The target is PTS system transporter subunit IIA.

Target sequence: MFIKERTDLNEVNVTTDVHTDVAVPAEKHAALGTIATILSTNRPISADELRDNLIAREDESSTGFGNGVAIPHAKVNGLTEPFVGVVTFKQPVAWDSLDGQPVSIAIVLVMPDQNGADKLHLKMLSKLARKLMDDDFIKALKDAQHDGSQMTKVLDRVL

Starting nanobody, numbered sequentially along the chain: EVQLVESGGGLVQPGGSLRLSCAASGFTLSKFDMSWVRQAPGKGLEWIGRIKGYGRTNYNPSLESLVTISRDNSKNTLYLQMNSLRAEDTATYYCARHLANIDLDSPEAFGYWGQGTTVTVSS

Backbone model:
């Protein structure tokens, strides 16, 4: 009975893992592979599984929101809580984005593969997607593209 | 400006079939995940299914044998084919565009909604 009775359901802990100015391959699938390797480091998850699941999701429709931002997302075994990984790119990568622009900022939501977690994860994705329609938020993301602690602060306003 | 206009609703007898249309304007339909949702009188929203930007469809398992989602990209129009209709299928039917091609099939994920078209199944 220690930890928890966080009776406030908004108390789900979502950690943010930020990596700026990453040299990713210039192709979307290969870039997702680099992202998966980075975000699986020091976690009880398979880099190969995360890569495959991010690619499988991307092959259903582009996660390139627009304005240089993509929101890749996937479930993976081994997690107990979702986390958000932000990877910003040294060079933009074509992503078949909704506005046709290449992507320099990937905001990646990695989710447990278990029933019952979907509701909170989906609320987080919805809040993020609505915020990405706000030009001031997009500017804040781009201003933080090279500064991991600034990027963490920008995302704390949403998550 | 994004608009979605549903049509094709009406009165149909039990066991009948109906095809609903959703005319989209202000965006390219095939770049976005799109869903059909219905609301029976006095009930909550029920997700029917979606078509993803690259064409894959997914359905509510309870409705999967009764419905088919398709689209005609040249007309920028989404369709819902419904077969073997029953009184419990009486509802207002909406098409909805997802905010951002995310795997979420509940109302908070949909950025744009049509006005709805009403289907009444009655003998």
């Amino acid at each position: 009975m220690f930890i928890k009775e966080r009776t406030d359901l908004n108390e789900v802990n979502v950690t943010t893992d930020v990596h700026t100015d990453v040299a990713v391959p210039a192709e979307k699938h290969a870039a997702l592979g680099t992202i998966a390797t980075i975000l699986s480091t020091n976690r009880p998850i398979s880099a190969d599984e995360l890569r495959d699941n991010l690619i499988a999701r991307e092959d259903e429709s582009s996660t390139g929101f627009g304005n240089g931002v993509a929101i890749p997302h996937a479930k993976v075994n081994g997690l107990t809580e979702p986390f958000v990984g932000v990877v910003t790119f040294k060079q933009p990568v074509a992503w078949d984005s909704l506005d046709g622009q290449p992507v320099s900022i990937a905001i990646v939501l990695v989710m447990p593969d278990q029933n019952g977690a979907d509701k909170l994860h989906l609320k987080m994705l919805s809040k993020l997607a609505r915020k990405l329609m706000d030009d001031d938020f997009i500017k804040a993301l781009k201003d933080a593209q090279h500064d991991g602690s600034q990027m963490t602060k920008v995302l704390d306003r949403v998550l | 400006e994004v608009q979605l206009v549903e049509s094709g609703g009406g009165l149909v007898q039990p066991g009948g079939s109906l095809r609903l249309s959703c005319a989209a304007s202000g965006f390219t339909l095939s770049k976005f995940d799109m869903s059909w949702v219905r609301q029976a009188p006095g009930k909550g929203l029920e997700w029917i299914g979606r078509i993803k930007g690259y064409g894959r469809t997914n359905y509510n398992p309870s409705l999967e044998s009764l419905v088919t989602i398709s689209r005609d990209n040249s007309k920028n129009t989404l369709y819902l084919q419904m077969n073997s209709l029953r009184a419990e299928d009486t509802a207002t039917y909406y098409c909805a565009r997802h905010l951002a091609n995310i795997d979420l099939d509940s109302p908070e994920a949909f950025g744009y909604w049509g006005q709805g078209t009403t289907v009444t199944v009655s003998s």

Every structure and binding outcome described here is predicted by computation rather than measured.

Q: What does Phe32Leu/Leu104Phe, in CDR1 and CDR3, do to the starting nanobody?

A: It gives a better predicted binder. Leu32 keeps the contact Phe32 makes with target Leu98, while Phe104 extends beyond target Leu122 to Asp118 and His121. The broader ring may outweigh losses elsewhere, including the salt bridge from binder Lys52 to target Glu60, but neither replacement is tested alone. This variant becomes the parent, the best design so far, on which the next is built.

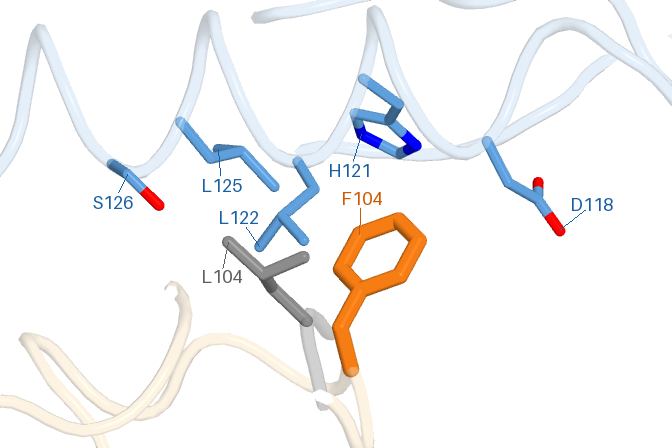
Leu104Phe, with the old side chain gray, the new one orange, and target residues including Asp118, His121 and Leu122 blue. Here and below, any dashes link polar atoms that lie close in one sampled model; the text follows the consensus of the predictions, so the two can differ.

Q: How does Tyr54Thr, in CDR2, compare with the parent?

A: Predicted binding is far weaker. Tyr54 lies against target Asp59, Glu60 and Ser61, hydrogen-bonds to Asp96, and shares a backbone hydrogen bond with Glu60. With threonine, no reliable complex emerges, plausibly because its short side chain cannot span this patch. Tyr54 stays.

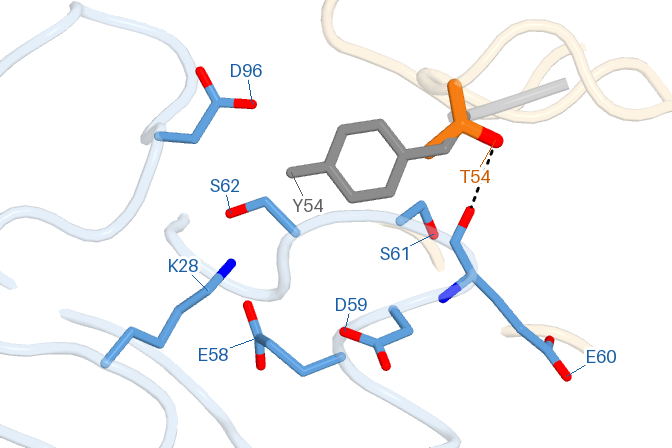
Tyr54Thr beside target Asp59, Glu60, Ser61 and Asp96.

Q: What about Gly53Asp/Ser106Arg, which adds charges to CDR2 and CDR3?

A: The pair is computed to be strongly unfavorable and is dropped. In the parent, Gly53 only grazes target Glu60 and Ser61, as Ser106 does target Leu122. The variant cannot be placed with confidence. An aspartate might crowd and repel Glu60, though the arginine could also contribute.

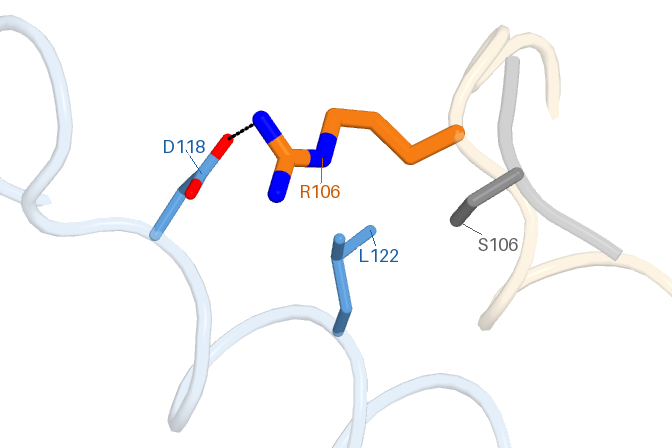
Ser106Arg with target Asp118 and Leu122.

Q: How does Tyr54Asn/Ser106Thr fare?

A: It is a far poorer predicted binder, so the parent stands. Asn54 keeps the packing and backbone bond with target Glu60 but loses Asp59, Ser61 and Asp96. Thr106 makes no lasting contact. Since Ser106 has little contact to lose, the missing ring is the likelier cause, consistent with Tyr54Thr.

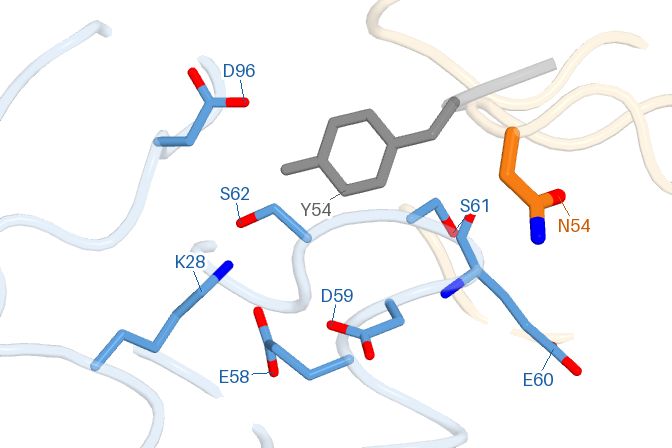
Tyr54Asn near target Asp59, Glu60, Ser61 and Asp96.

Q: What happens with Tyr54Arg/Phe104Tyr?

A: Predicted binding is much weaker, and the variant is set aside. There is no trustworthy arrangement from which to read new contacts. Arginine might seem suited to the target's acidic Asp59, Glu60 and Asp96, but all the variants lacking Tyr54 suggest that its flat ring and hydroxyl matter more than charge.

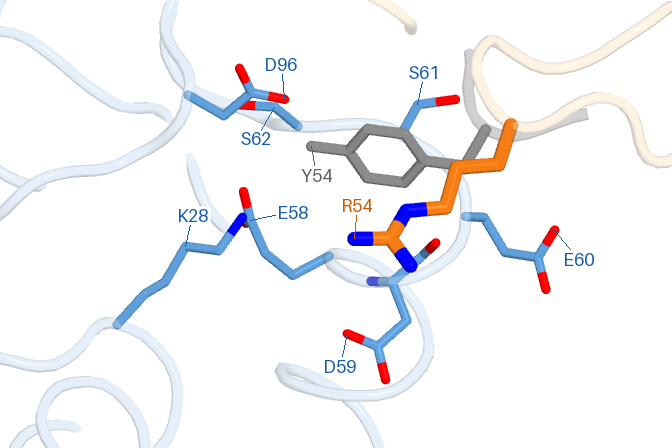
Tyr54Arg with target Glu58, Asp59, Glu60 and Asp96.

Q: And Arg56Asn/Phe104Tyr, in CDR2 and CDR3?

A: This pair is computed to be favorable and makes the new parent. Asn56 hydrogen-bonds to target Glu60 in place of arginine's packing and salt bridge. Tyr104 keeps the ring contacts with target Asp118, His121 and Leu122, reaches Leu125, and adds a hydrogen bond to His121, presumably through its hydroxyl. The backbone of binder Glu108 also bonds to target Arg130. Either replacement could supply the gain, but the result points to Tyr54Arg as the previous variant's problem.

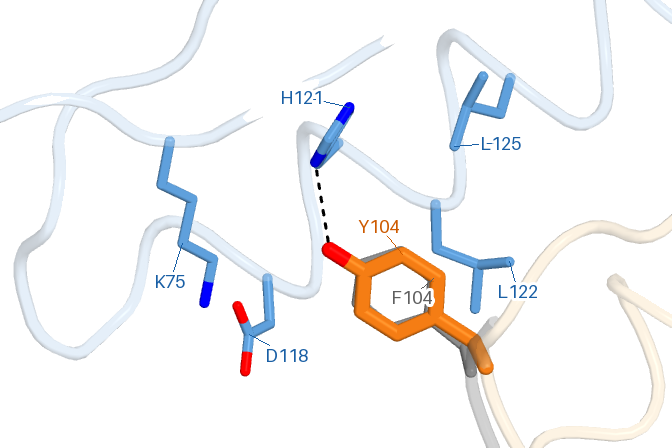
Phe104Tyr among target Asp118, His121, Leu122 and Leu125.

Q: What follows from Lys52Ser/Tyr104Thr, which shortens a side chain in each of those loops?

A: The variant is a much poorer predicted binder and is not kept. Ser52 touches target Glu60 as lysine does and adds a bond to its backbone. Thr104, however, gives up the target patch from Asp118 to Leu125 and merely brushes Ser126. That lost surface probably matters, although the two effects cannot be separated.

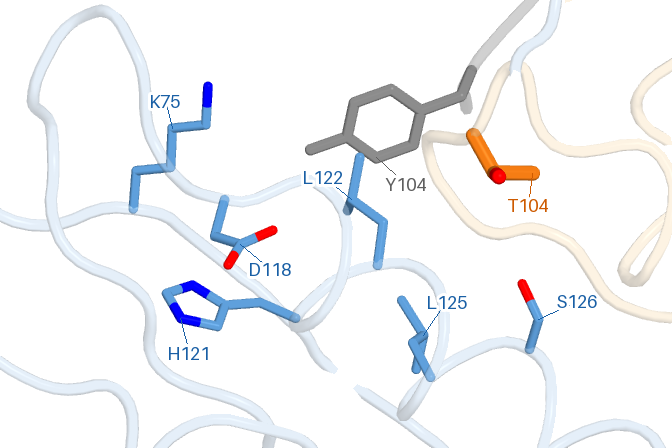
Tyr104Thr with target Asp118, His121, Leu122, Leu125 and Ser126.

Q: What is the effect of Ala109Gly, in CDR3?

A: Predicted binding is stronger, and this variant becomes the parent. Alanine lightly touches target Leu122 and Ser126, and glycine only skims Arg130, but the nanobody shifts on the target. Binder Ile102 gains target Ile71, while Tyr104 settles against target Ser126, losing its Asp118 contact and His121 hydrogen bond. Glycine's flexibility may let the loop seat differently, since its own contacts do not explain the gain.

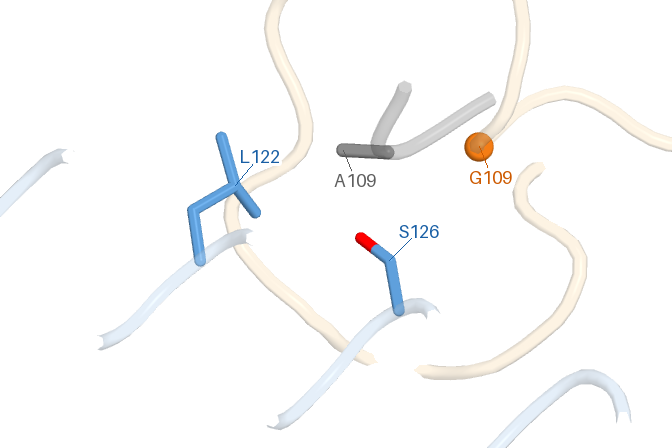
Ala109Gly near target Leu122 and Ser126.

Q: How does Asn101Val/Ile102Val, in the middle of CDR3, turn out?

A: It is computed to be highly unfavorable, and the parent is retained. The nanobody shifts, with Val101 keeping a backbone bond to target Arg57 and meeting Thr63, Phe65 and Ile71. Gone are asparagine's packing against Ser61 and its bond to the Ser62 backbone, which valine's side chain cannot make. Val102 holds target Leu125 but loses Ile71. The new nonpolar contacts apparently do not repay these combined losses.

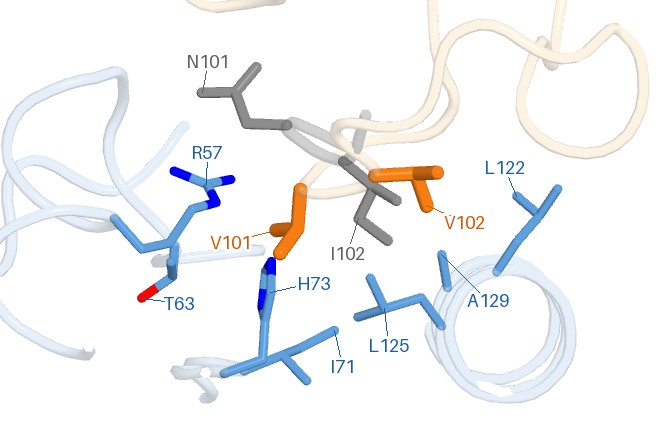
Asn101Val/Ile102Val with target Arg57, Thr63, Ile71 and Leu125.

Q: What does Asp33Tyr do in CDR1?

A: It makes predicted binding far weaker, so Asp33 remains. The aspartate hydrogen-bonds to target Ser61, whereas the tyrosine variant finds no dependable placement. A bulky ring probably does not fit where a short polar group meets this target loop.

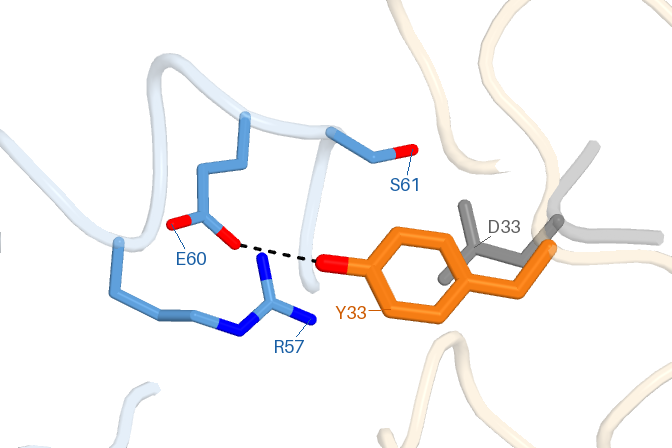
Asp33Tyr beside target Arg57, Glu60 and Ser61.

Q: Where does Asp105Gln, in CDR3, leave the design?

A: It is a far poorer predicted binder and is discarded. Asp105 scarcely reaches target Leu122, and Gln105 has no stable partner on the target, so direct contacts do not explain the drop. Elsewhere some contacts form, but binder Ile102 and Tyr104 lose target Ile71 and Ser126, respectively. Aspartate may help hold the loop's shape.

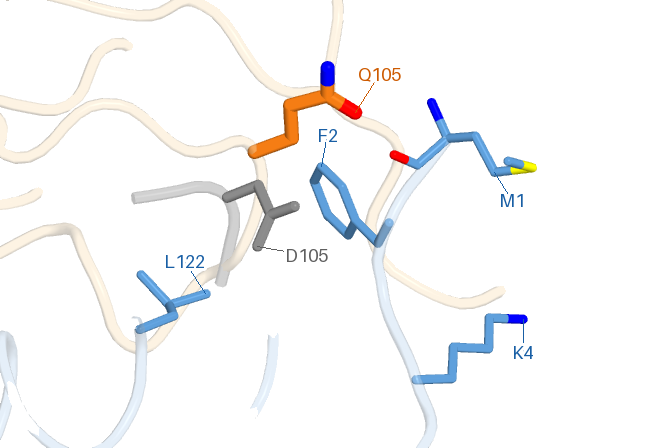
Asp105Gln with target Met1, Phe2, Lys4 and Leu122.

Q: How does Lys52Thr/Tyr104Leu compare?

A: Predicted binding is much weaker, leaving the parent in place. Thr52 keeps contact with target Glu60 and bonds to its backbone, while Leu104 rests on target Leu122 instead of Ser126. As with Lys52Ser/Tyr104Thr, a new hydrogen bond does not rescue the variant. Both remove the lysine and the aromatic ring together, so either loss could be responsible.

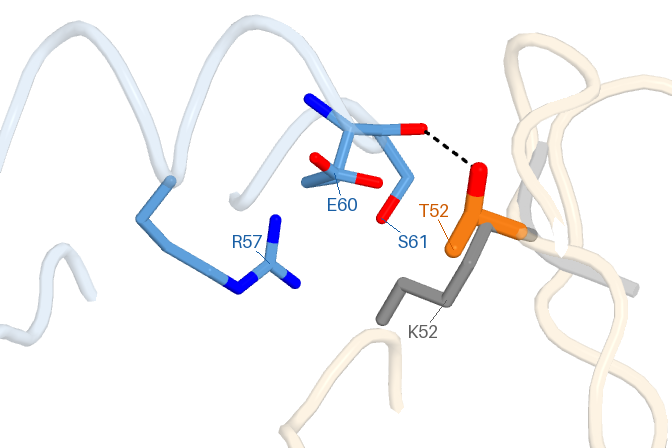
Lys52Thr near target Arg57, Glu60 and Ser61.

Q: What comes of Ala100Ile, which enlarges a CDR3 side chain?

A: The replacement is computed to be unfavorable, and Ala100 stays. Alanine sits against target Phe65, and isoleucine reaches Ile71 and Ala129 as well. The added contacts do not account for the result, though a branched side chain may fit awkwardly in a space suited to a methyl group.

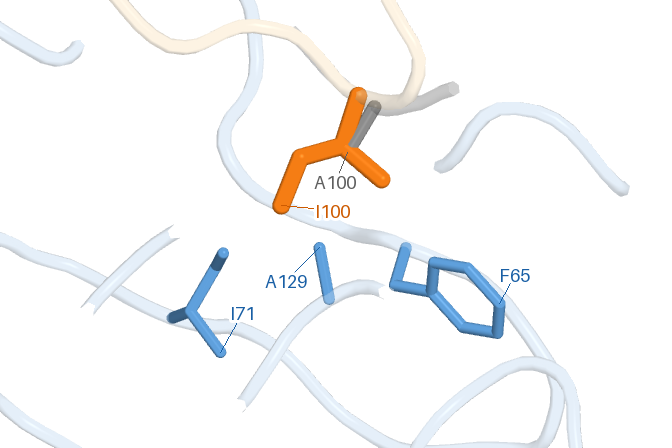
Ala100Ile among target Phe65, Ile71 and Ala129.

Q: What about Leu32Asn/Ser106Gly, in CDR1 and CDR3?

A: Predicted binding is essentially unchanged, and the parent is kept. Asn32 largely loses leucine's contact with target Leu98, and position 106 has no steady target contact with either residue. Neighbors may compensate: binder Lys31 now meets target Leu98 and the Ser97 backbone, and binder Asp33 forms a salt bridge with target Arg57.

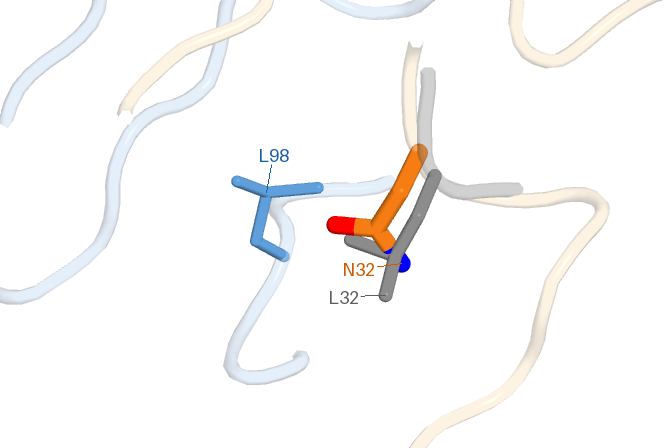
Leu32Asn beside target Leu98.

Q: How does Ser106Arg/Glu108Asp, both in CDR3, fare?

A: It is a poorer predicted binder and is not carried forward. Arg106, like serine, has no persistent target contact, and Asp108 preserves the backbone bond to target Arg130. These unchanged contacts leave the decline unexplained.

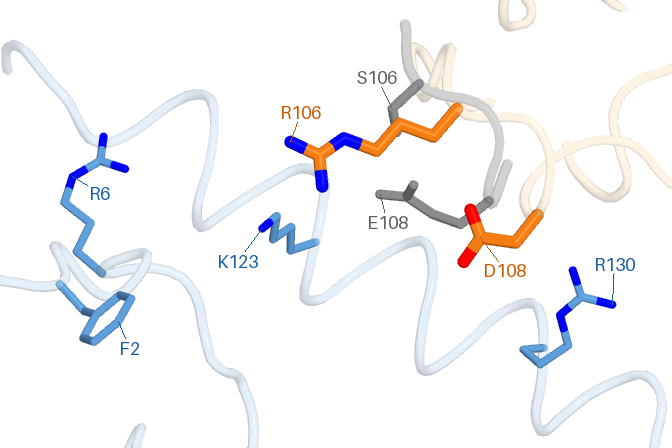
Ser106Arg/Glu108Asp with target Phe2, Arg6, Lys123 and Arg130.

The best design overall carries Phe32Leu/Arg56Asn/Leu104Tyr/Ala109Gly. It is a far better predicted binder than the start, and its interface is modelled with confidence.

Final sequence: EVQLVESGGGLVQPGGSLRLSCAASGFTLSKLDMSWVRQAPGKGLEWIGRIKGYGNTNYNPSLESLVTISRDNSKNTLYLQMNSLRAEDTATYYCARHLANIDYDSPEGFGYWGQGTTVTVSS

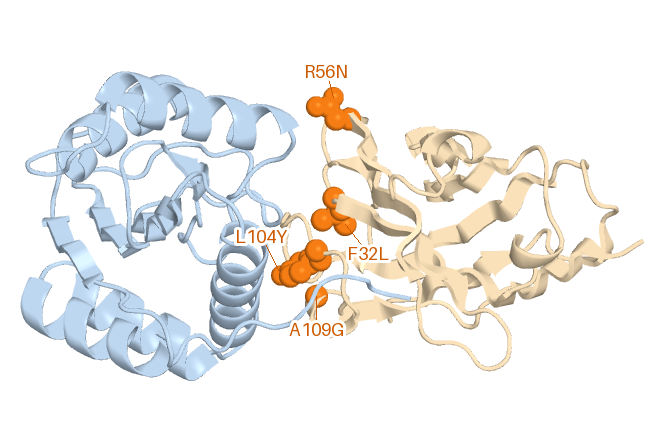
The whole final complex, with the target pale blue, the binder pale orange, and side chains that differ from the start as orange spheres.

Against the target's stretch from Arg57 to Ser62, the predictions favor a tyrosine at binder position 54, which also reaches target Asp96, and short hydrogen-bonding side chains at Asp33 and probably Asn101. Binder Lys31 pairs with target Asp96, and Lys52 lies against target Glu60, though neither lysine is tested alone. Positions 32 and 56 appear more tolerant.

In CDR3, the predictions favor a small Ala100 against target Phe65, a nonpolar Ile102 against target Ile71 and Leu125, and an aromatic residue at 104 beside the target helix bearing Leu122 and Ser126. Binder Leu99 and the Glu108 backbone hold target Arg130, while Asp105 and Gly109 are preferred despite little direct contact. The changes to avoid are removing the ring at 54 or, probably, 104, adding bulk at 33 or 100, and putting glutamine at 105. Both variants carrying Arg106 also have weaker predicted binding, although its own share is unknown.